# Side-chain swaps in a minibinder for the Shigella needle protein

The target was the type 3 secretion system needle filament protein of Shigella flexneri.

Target sequence: MSVTVPNDDWTLSSLSETFDDGTQTLQGELTLALDKLAKNPSNPQLLAEYQSKLSEYTLYRNAQSNTVKVIKDVDAAIIQNFR

Starting binder sequence: DSPAEQSRAFNAIINASEAVADAVEQLVEAFGPDSPVVRSVARSAYSVMENILRLVEAHPLASKKMIRRFRRIVRRGRRLAQ

A model of the two together, with the target as the first chain:
């Protein structure tokens, strides 16, 4: 019952996990910026900083989503064509 | 399994790898040169590209042209990861 798959599955998992770790880090930074803003909501520097962290988080999540999609396509192509 | 199907698969792998390199480059530009989060993604993406290159180089139907194209993408990934 051995299923032989090229190293691509663990390779995809490694990059996906790296993206997930980064998501946790950036989500923490965004949460901290929001917490600071919540304590002083009229401060324009805190608002700008929150908006900056939100923009960074959004860009990162878009890159994560796109990368996962294209690497799934690579994995499928390798499985279909390396057998 | 035909030569045409194999060529399409290799092109898809190359195009996807270029898309990953483009995404990493955009992150580096947006987060700055020393972001630890982006550096970690860039290094992981480079490692993935290098592993895929080894599979492509070993494949009996991979053409020299396809290997050269992919090596250029992998070198770009290495530069982004440094």

All structures and outcomes here are computed predictions, and none has been tested in the lab.

## 1. E5L/V48I/N51K/V56W

In silico, the affinity of E5L/V48I/N51K/V56W fell far below that of the starting design, which remained the parent. Binder Leu5 reached target Phe82 and binder Lys51 lay against target Trp10, while Ile48 kept valine's partners and Trp56 found no lasting one. However, binder Gln6 lost its hydrogen bond to target Asn81, and binder Phe10 left target Phe82. The new bulk may have disturbed the fit around the target's C-terminus.

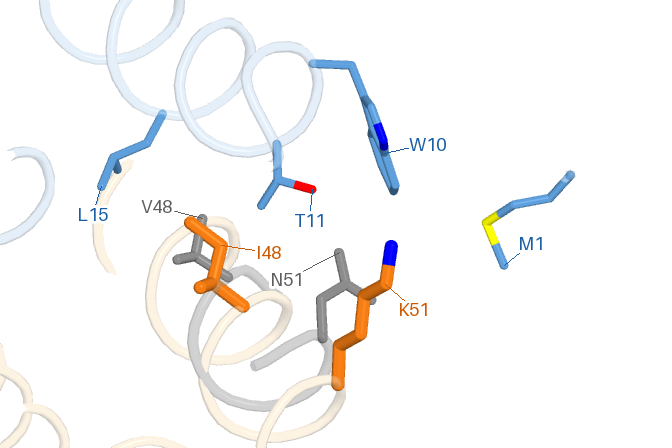
V48I and N51K near target Trp10, Thr11 and Leu15, with old side chains gray, new ones orange and target residues blue. The close-ups each come from a single predicted structure, whose polar contacts are dashed; some don't hold up in repeat predictions, and the text doesn't count them.

## 2. A9T/I13E

The predicted effect of A9T/I13E on binding was negative. Binder Thr9 only grazed target Asn81, where alanine had fitted closely, and position 13 shifted from target Ala77 to Val74 and Ile78. A glutamate against these nonpolar side chains probably paid a price for shedding water. Binder Gln6 and His59 also lost their hydrogen bonds to target Asn81.

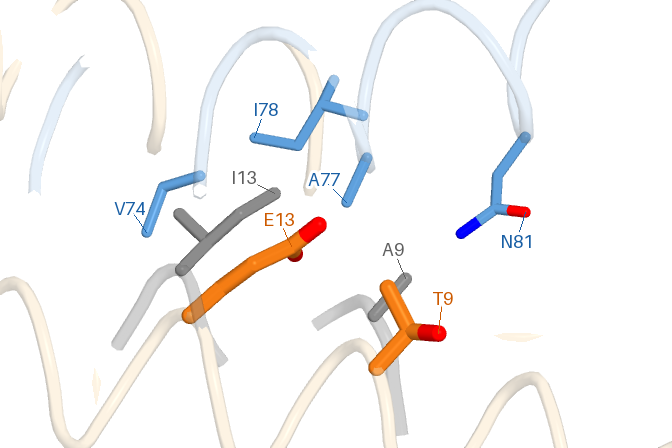
I13E and A9T beside target Val74, Ala77, Ile78 and Asn81.

## 3. A45W/H59Y

Modelled affinity after A45W/H59Y stood far below the parent's. Binder Tyr59 preserved histidine's hydrogen bond to the backbone of target Asn81, and binder Trp45 reached target Leu15 and Val70. Meanwhile, binder Phe31 lost target Tyr60, and binder Gln6 lost its hydrogen bond. Tryptophan in an alanine's space may have shifted the helices, though neither swap was tried alone.

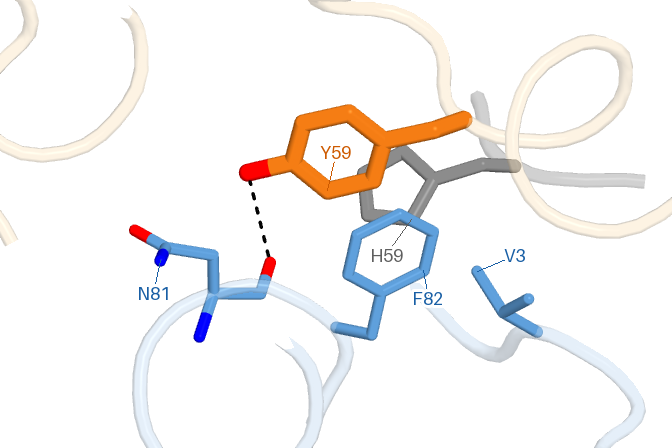
H59Y with target Val3, Asn81 and Phe82.

## 4. E5D/Q6D/V20L/F31M

Variant E5D/Q6D/V20L/F31M showed a large loss in predicted affinity. In the parent, binder Gln6 hydrogen-bonded to target Asn81, and binder Phe31 rested on target Leu26, Glu56 and Tyr60. The variant could not be placed reliably on the target, so there were no new contacts to explain the loss.

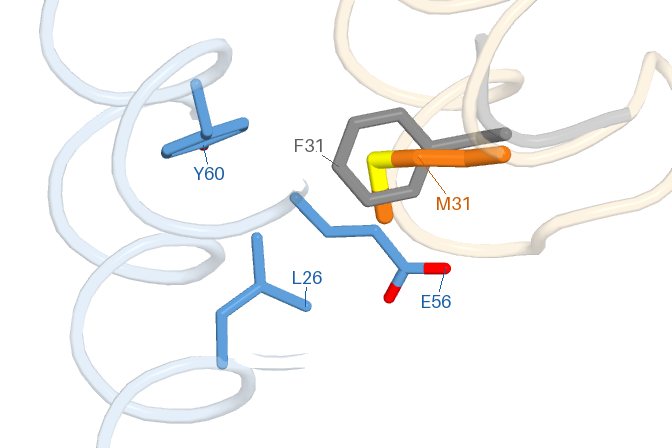
F31M shown with target Leu26, Glu56 and Tyr60.

## 5. E5D/Q6K

The computed affinity of E5D/Q6K declined relative to the parent. Binder Asp5 stayed at the fringe, while Lys6 hydrogen-bonded to the backbone of target Asn81 without the close packing glutamine had offered. Binder His59 lost its own bond to that backbone and binder Leu55 left target Phe82, suggesting a looser hold on this end.

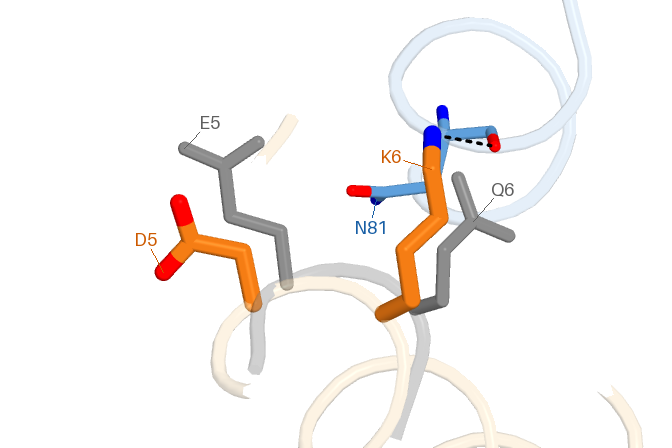
Q6K and E5D next to target Asn81.

## 6. V41W/L55Y

The expected effect of V41W/L55Y on binding was strongly negative, and no trustworthy model of the complex emerged. Binder Val41 had sat against target Phe19 and Tyr60, and binder Leu55 against target Phe82. Tryptophan plausibly overfilled a space that suited valine, but the tyrosine may have contributed.

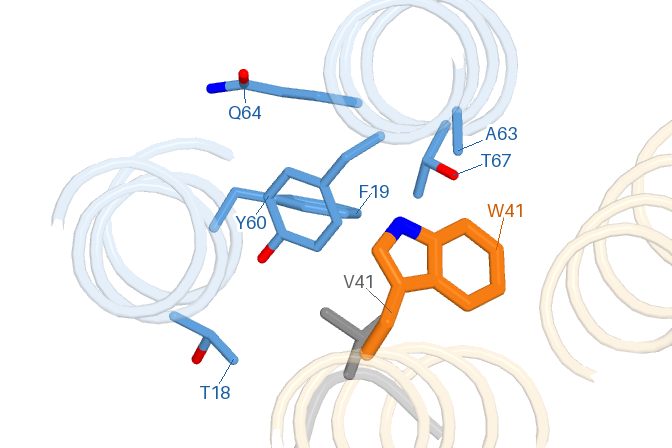
V41W among target Thr18, Phe19, Tyr60 and Ala63.

## 7. D1S/F10L/A30G/V41I

Predicted affinity after D1S/F10L/A30G/V41I stood above the parent's, and this variant became the new parent. Binder Ile41 kept target Phe19 and Tyr60 and, being a carbon larger, also reached Thr18. Binder Ser1 hydrogen-bonded to target Asn81, whereas aspartate had lacked a steady partner. Binder Leu10 still met target Phe82, and binder Leu27 and Phe31 gained target Leu59, perhaps because Gly30 made room. No single swap could be credited.

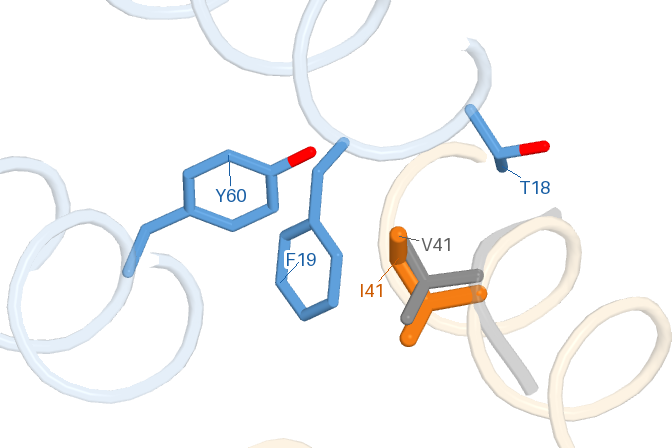
V41I with target Thr18, Phe19 and Tyr60.

## 8. A23I/S47I/N51S/L55R

Modelled against the target, A23I/S47I/N51S/L55R lost affinity. Binder Ile23 filled out against target Ala63, Asn66 and Thr67, and binder Ile47 met target Trp10 as the shorter Ser51 drew away from it. Binder Arg55 hydrogen-bonded to the backbone of target Thr4. These additions may not have made up for binder Ala9 and Leu10 losing target Asn81 and Phe82, respectively.

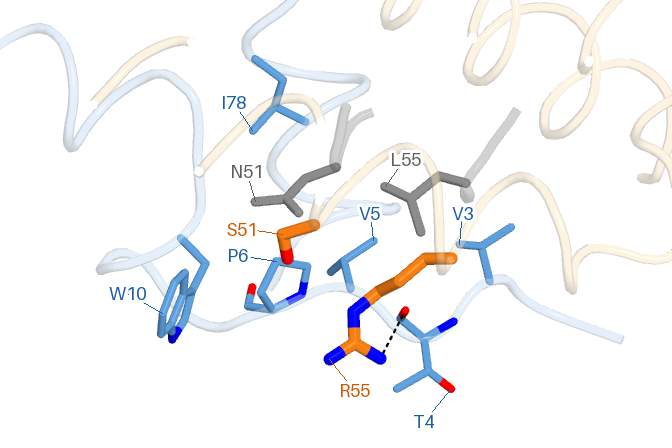
L55R and N51S near target Thr4, Val5, Pro6 and Trp10.

## 9. A23I/L55R

In silico, the affinity of A23I/L55R was on par with the parent, which was kept. Binder Ile23 repeated its new contacts, and Arg55 formed a salt bridge with target Asp9, but binder Leu10 and Ile13 lost target Phe82. The comparison with variant 8 suggested that S47I/N51S was costly in this background.

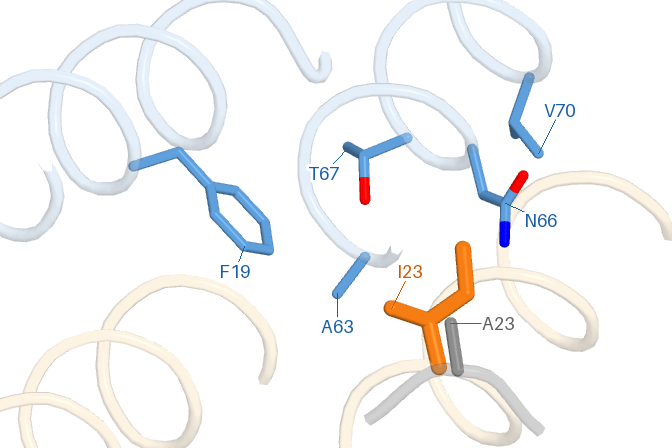
A23I beside target Ala63, Asn66 and Thr67.

## 10. A16L/L27W/G30Y/V48L

A16L/L27W/G30Y/V48L had a strongly negative effect on predicted binding and left the binder's placement uncertain. Every swap added bulk. Binder Leu27 had already been nestled among target Phe19, Leu59, Tyr60 and Ala63, so crowding by tryptophan was a reasonable suspicion, though unconfirmed.

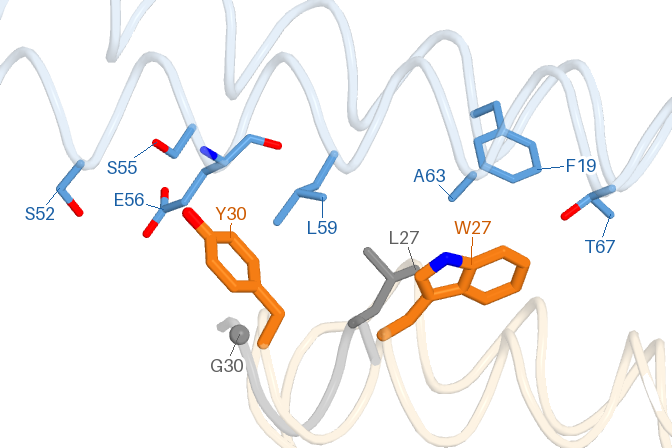
L27W and G30Y with target Phe19, Glu56, Leu59 and Ala63.

## 11. S7I/N51S

Computed affinity after S7I/N51S stood level with the parent's, and the pair was set aside. Binder position 7 had no stable partner before or after. Binder Ser51 stayed against target Trp10 and added a backbone hydrogen bond, which apparently counted for little.

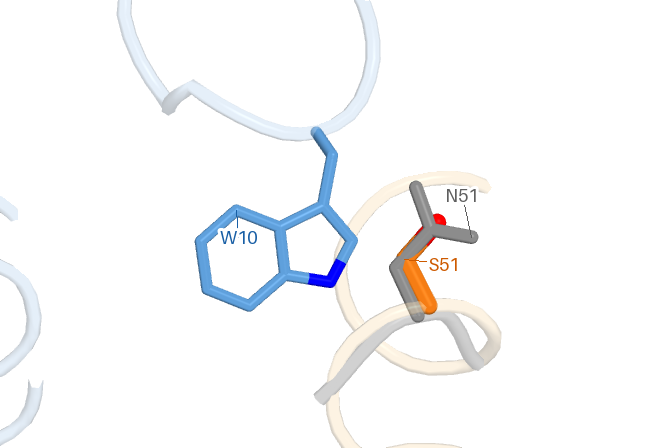
N51S next to target Trp10.

## 12. A16I/V20M/S44Y/V48G

Variant A16I/V20M/S44Y/V48G showed a large loss in modelled affinity, with no dependable bound structure. Binder Ser44 had fitted against target Leu15 and Thr18, and binder Val48 against target Thr11. Tyrosine may have been too big for the first site, while glycine removed a side chain and tends to weaken helices.

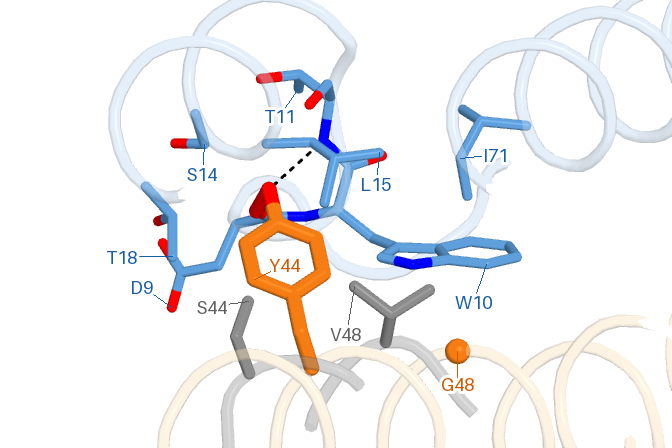
S44Y and V48G near target Thr11, Ser14, Leu15 and Thr18.

## 13. A19K/A23I/S47I/N51S

The predicted affinity of A19K/A23I/S47I/N51S improved slightly over the parent, and all four swaps were carried forward. Binder Ile23 settled against target Ala63 and Asn66, where alanine had hardly reached the surface. Binder Lys19 and Ile47 had no steady partners, and Ser51 gave up target Trp10. Ile23 was the most visible addition, but it had brought no net gain in variants 8 and 9, so the combination probably mattered.

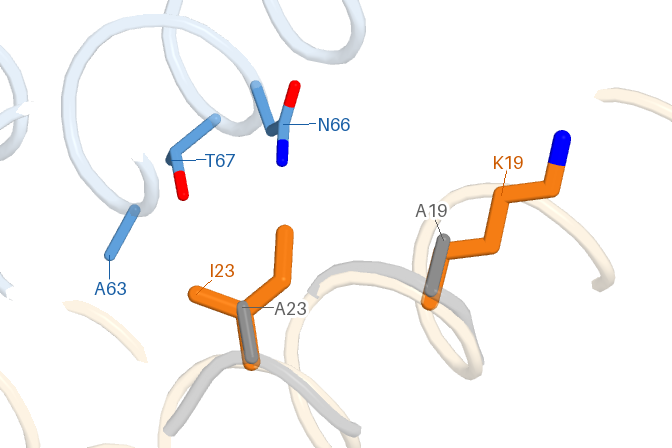
A23I and A19K with target Ala63, Asn66 and Thr67.

## 14. S1D/D22E/A58K/H59F

The computed effect of S1D/D22E/A58K/H59F on binding was negative. Binder Asp1 stayed marginal, and Glu22 and Lys58 made no lasting contact. Binder Phe59 met target Phe82 as histidine had, but without a ring able to hydrogen-bond. Binder Val48 also lost target Thr11 and Leu15, a possible cost that could not be traced to one swap.

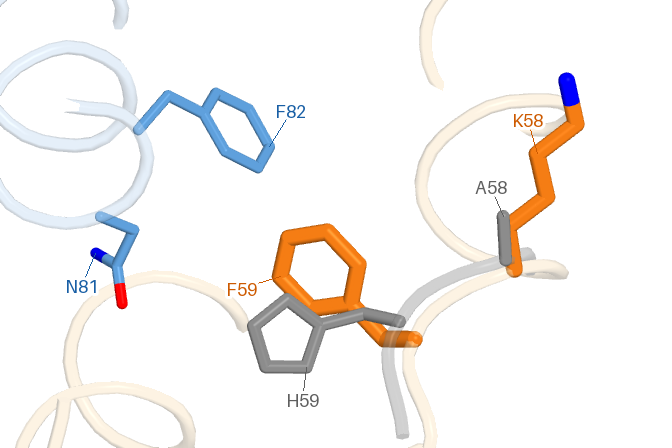
H59F and A58K beside target Asn81 and Phe82.

## 15. Q6K/F31M

Expected affinity after Q6K/F31M was level with the parent's, so the parent stayed. Binder Lys6 lay against target Asn81 as glutamine had. Binder Met31 gave up target Leu59 but kept Leu26, Glu56 and Tyr60, suggesting that a flexible hydrophobic chain could stand in for the ring.

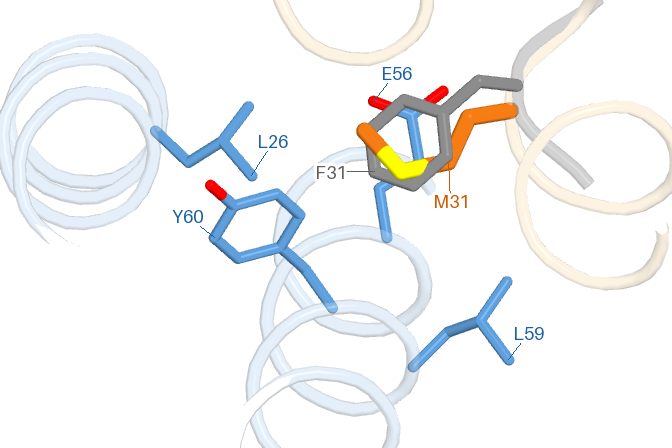
F31M among target Leu26, Glu56, Leu59 and Tyr60.

## 16. S51Q/L55F

Variant S51Q/L55F showed essentially no change in predicted affinity and was not kept. The longer binder Gln51 reached target Trp10 and hydrogen-bonded to Thr11, while binder Phe55 retained target Phe82 and added Val3 and Pro6. Losses elsewhere may have offset this: binder Ile41 left target Tyr60, and binder Val48 left target Leu15.

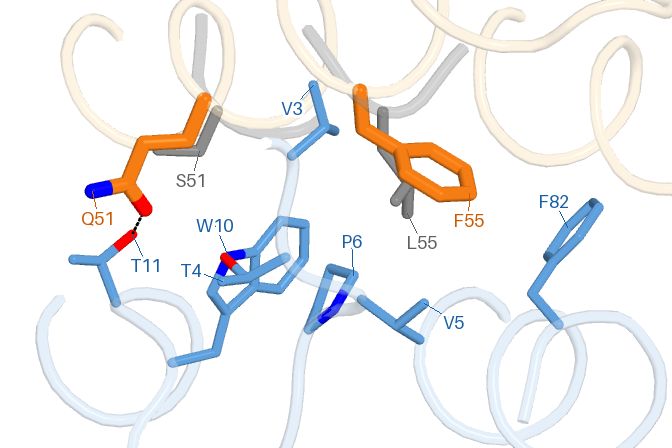
L55F and S51Q with target Val3, Pro6, Trp10, Thr11 and Phe82.

## 17. E5A/G30Y/S40Y/A45F

In silico, the affinity of E5A/G30Y/S40Y/A45F declined steeply. Binder Tyr30 lay across target Glu56 and Leu59, apparently displacing binder Phe31 from the latter. Binder Tyr40 and Phe45 only brushed the target, like their small predecessors, and binder Val37 lost target Thr25. The rings seemed to disturb more packing than they supplied.

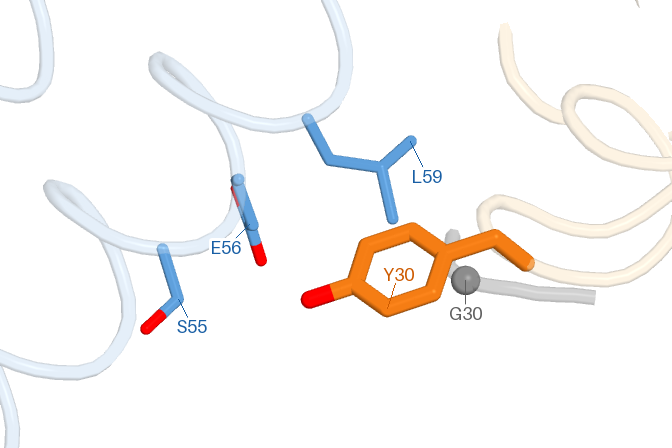
G30Y near target Ser55, Glu56 and Leu59.

## 18. E5D/Q6K/S17A/I41V

The modelled effect of E5D/Q6K/S17A/I41V on binding was neutral, leaving the parent in place. Binder Val41 lost target Thr18 but held Phe19 and Tyr60. New hydrogen bonds, including one from binder Lys6 to target Asn81, may have compensated. E5D/Q6K had been unfavorable in variant 5, so its effect was either masked here or dependent on the surrounding sequence.

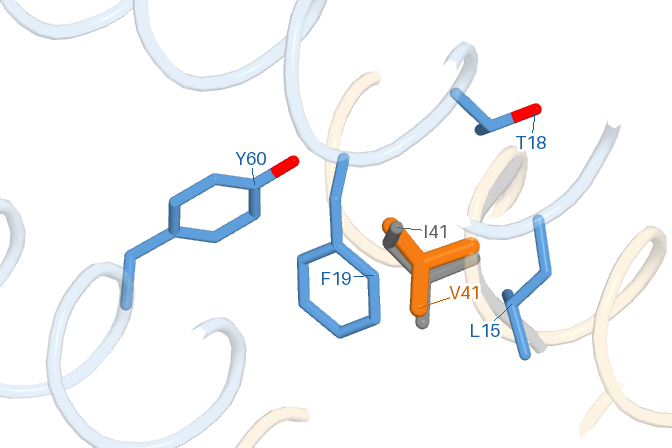
I41V with target Leu15, Thr18, Phe19 and Tyr60.

## 19. V20L/I52L

Predicted affinity after V20L/I52L stood above the parent's, and both swaps were kept. Binder position 20 traded target Val70 for Leu15, and binder Leu52 rested on target Val74, which isoleucine had only skimmed. Leucine branches farther from the backbone and favors helices, so reach and helix stability may both have helped. Neither swap was isolated, and V20L had also been part of the much poorer variant 4.

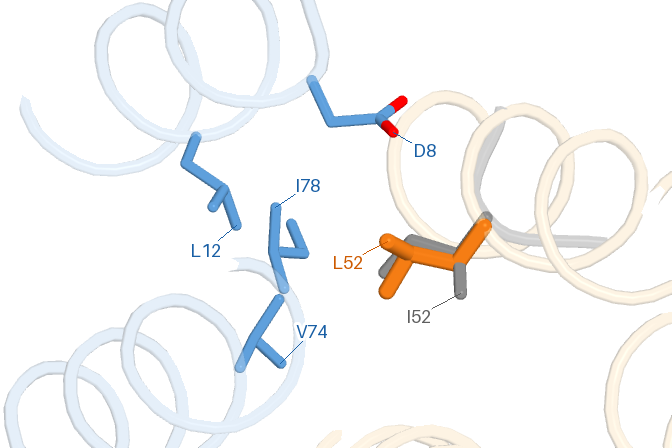
I52L beside target Leu12, Val74 and Ile78.

## The final design and what the target wants

Variant 19 was the best design, with predicted binding far better than the start. It carried D1S/F10L/A30G/V41I, A19K/A23I/S47I/N51S and V20L/I52L.

Final binder sequence: SSPAEQSRALNAIINASEKLADIVEQLVEGFGPDSPVVRSIARSAYIVMESLLRLVEAHPLASKKMIRRFRRIVRRGRRLAQ

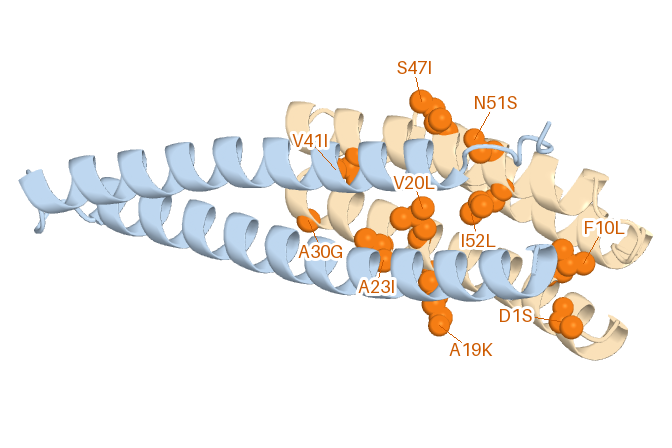
The final complex, with the target pale blue, the binder pale orange and side chains that differ from the start as orange spheres.

The predictions favored a largely hydrophobic face built from two binder helices. Binder Leu27, Phe31, Val37 and Ile41 gathered around target Tyr60, with Phe19 and Leu26 alongside. Methionine was tolerated at binder position 31, and either valine or isoleucine at 41. Further along, medium aliphatic side chains suited the surface: binder Ile23 on target Ala63, Asn66 and Thr67, binder Leu20 and Val48 on target Leu15, and binder Leu52 on target Val74. The small binder Ser44 fitted against target Leu15 and Thr18.

Near the target's C-terminus, the favored design mixed packing with polar contacts. Binder Ala9 and Ile13 covered target Ala77, binder Leu55 met target Ile78 and Phe82, and binder Ser1 and His59 hydrogen-bonded to target Gln80 and Asn81, respectively.

The predictions disfavored variants with large aromatics at binder positions 27, 30, 41, 44 or 45, glutamate at 13, or a replacement for His59. These swaps always came with others, so each warning is an inference. Overall, modest increases in side-chain size fared better than large rings in tight spaces, and new contacts often brought no predicted gain when existing ones were lost.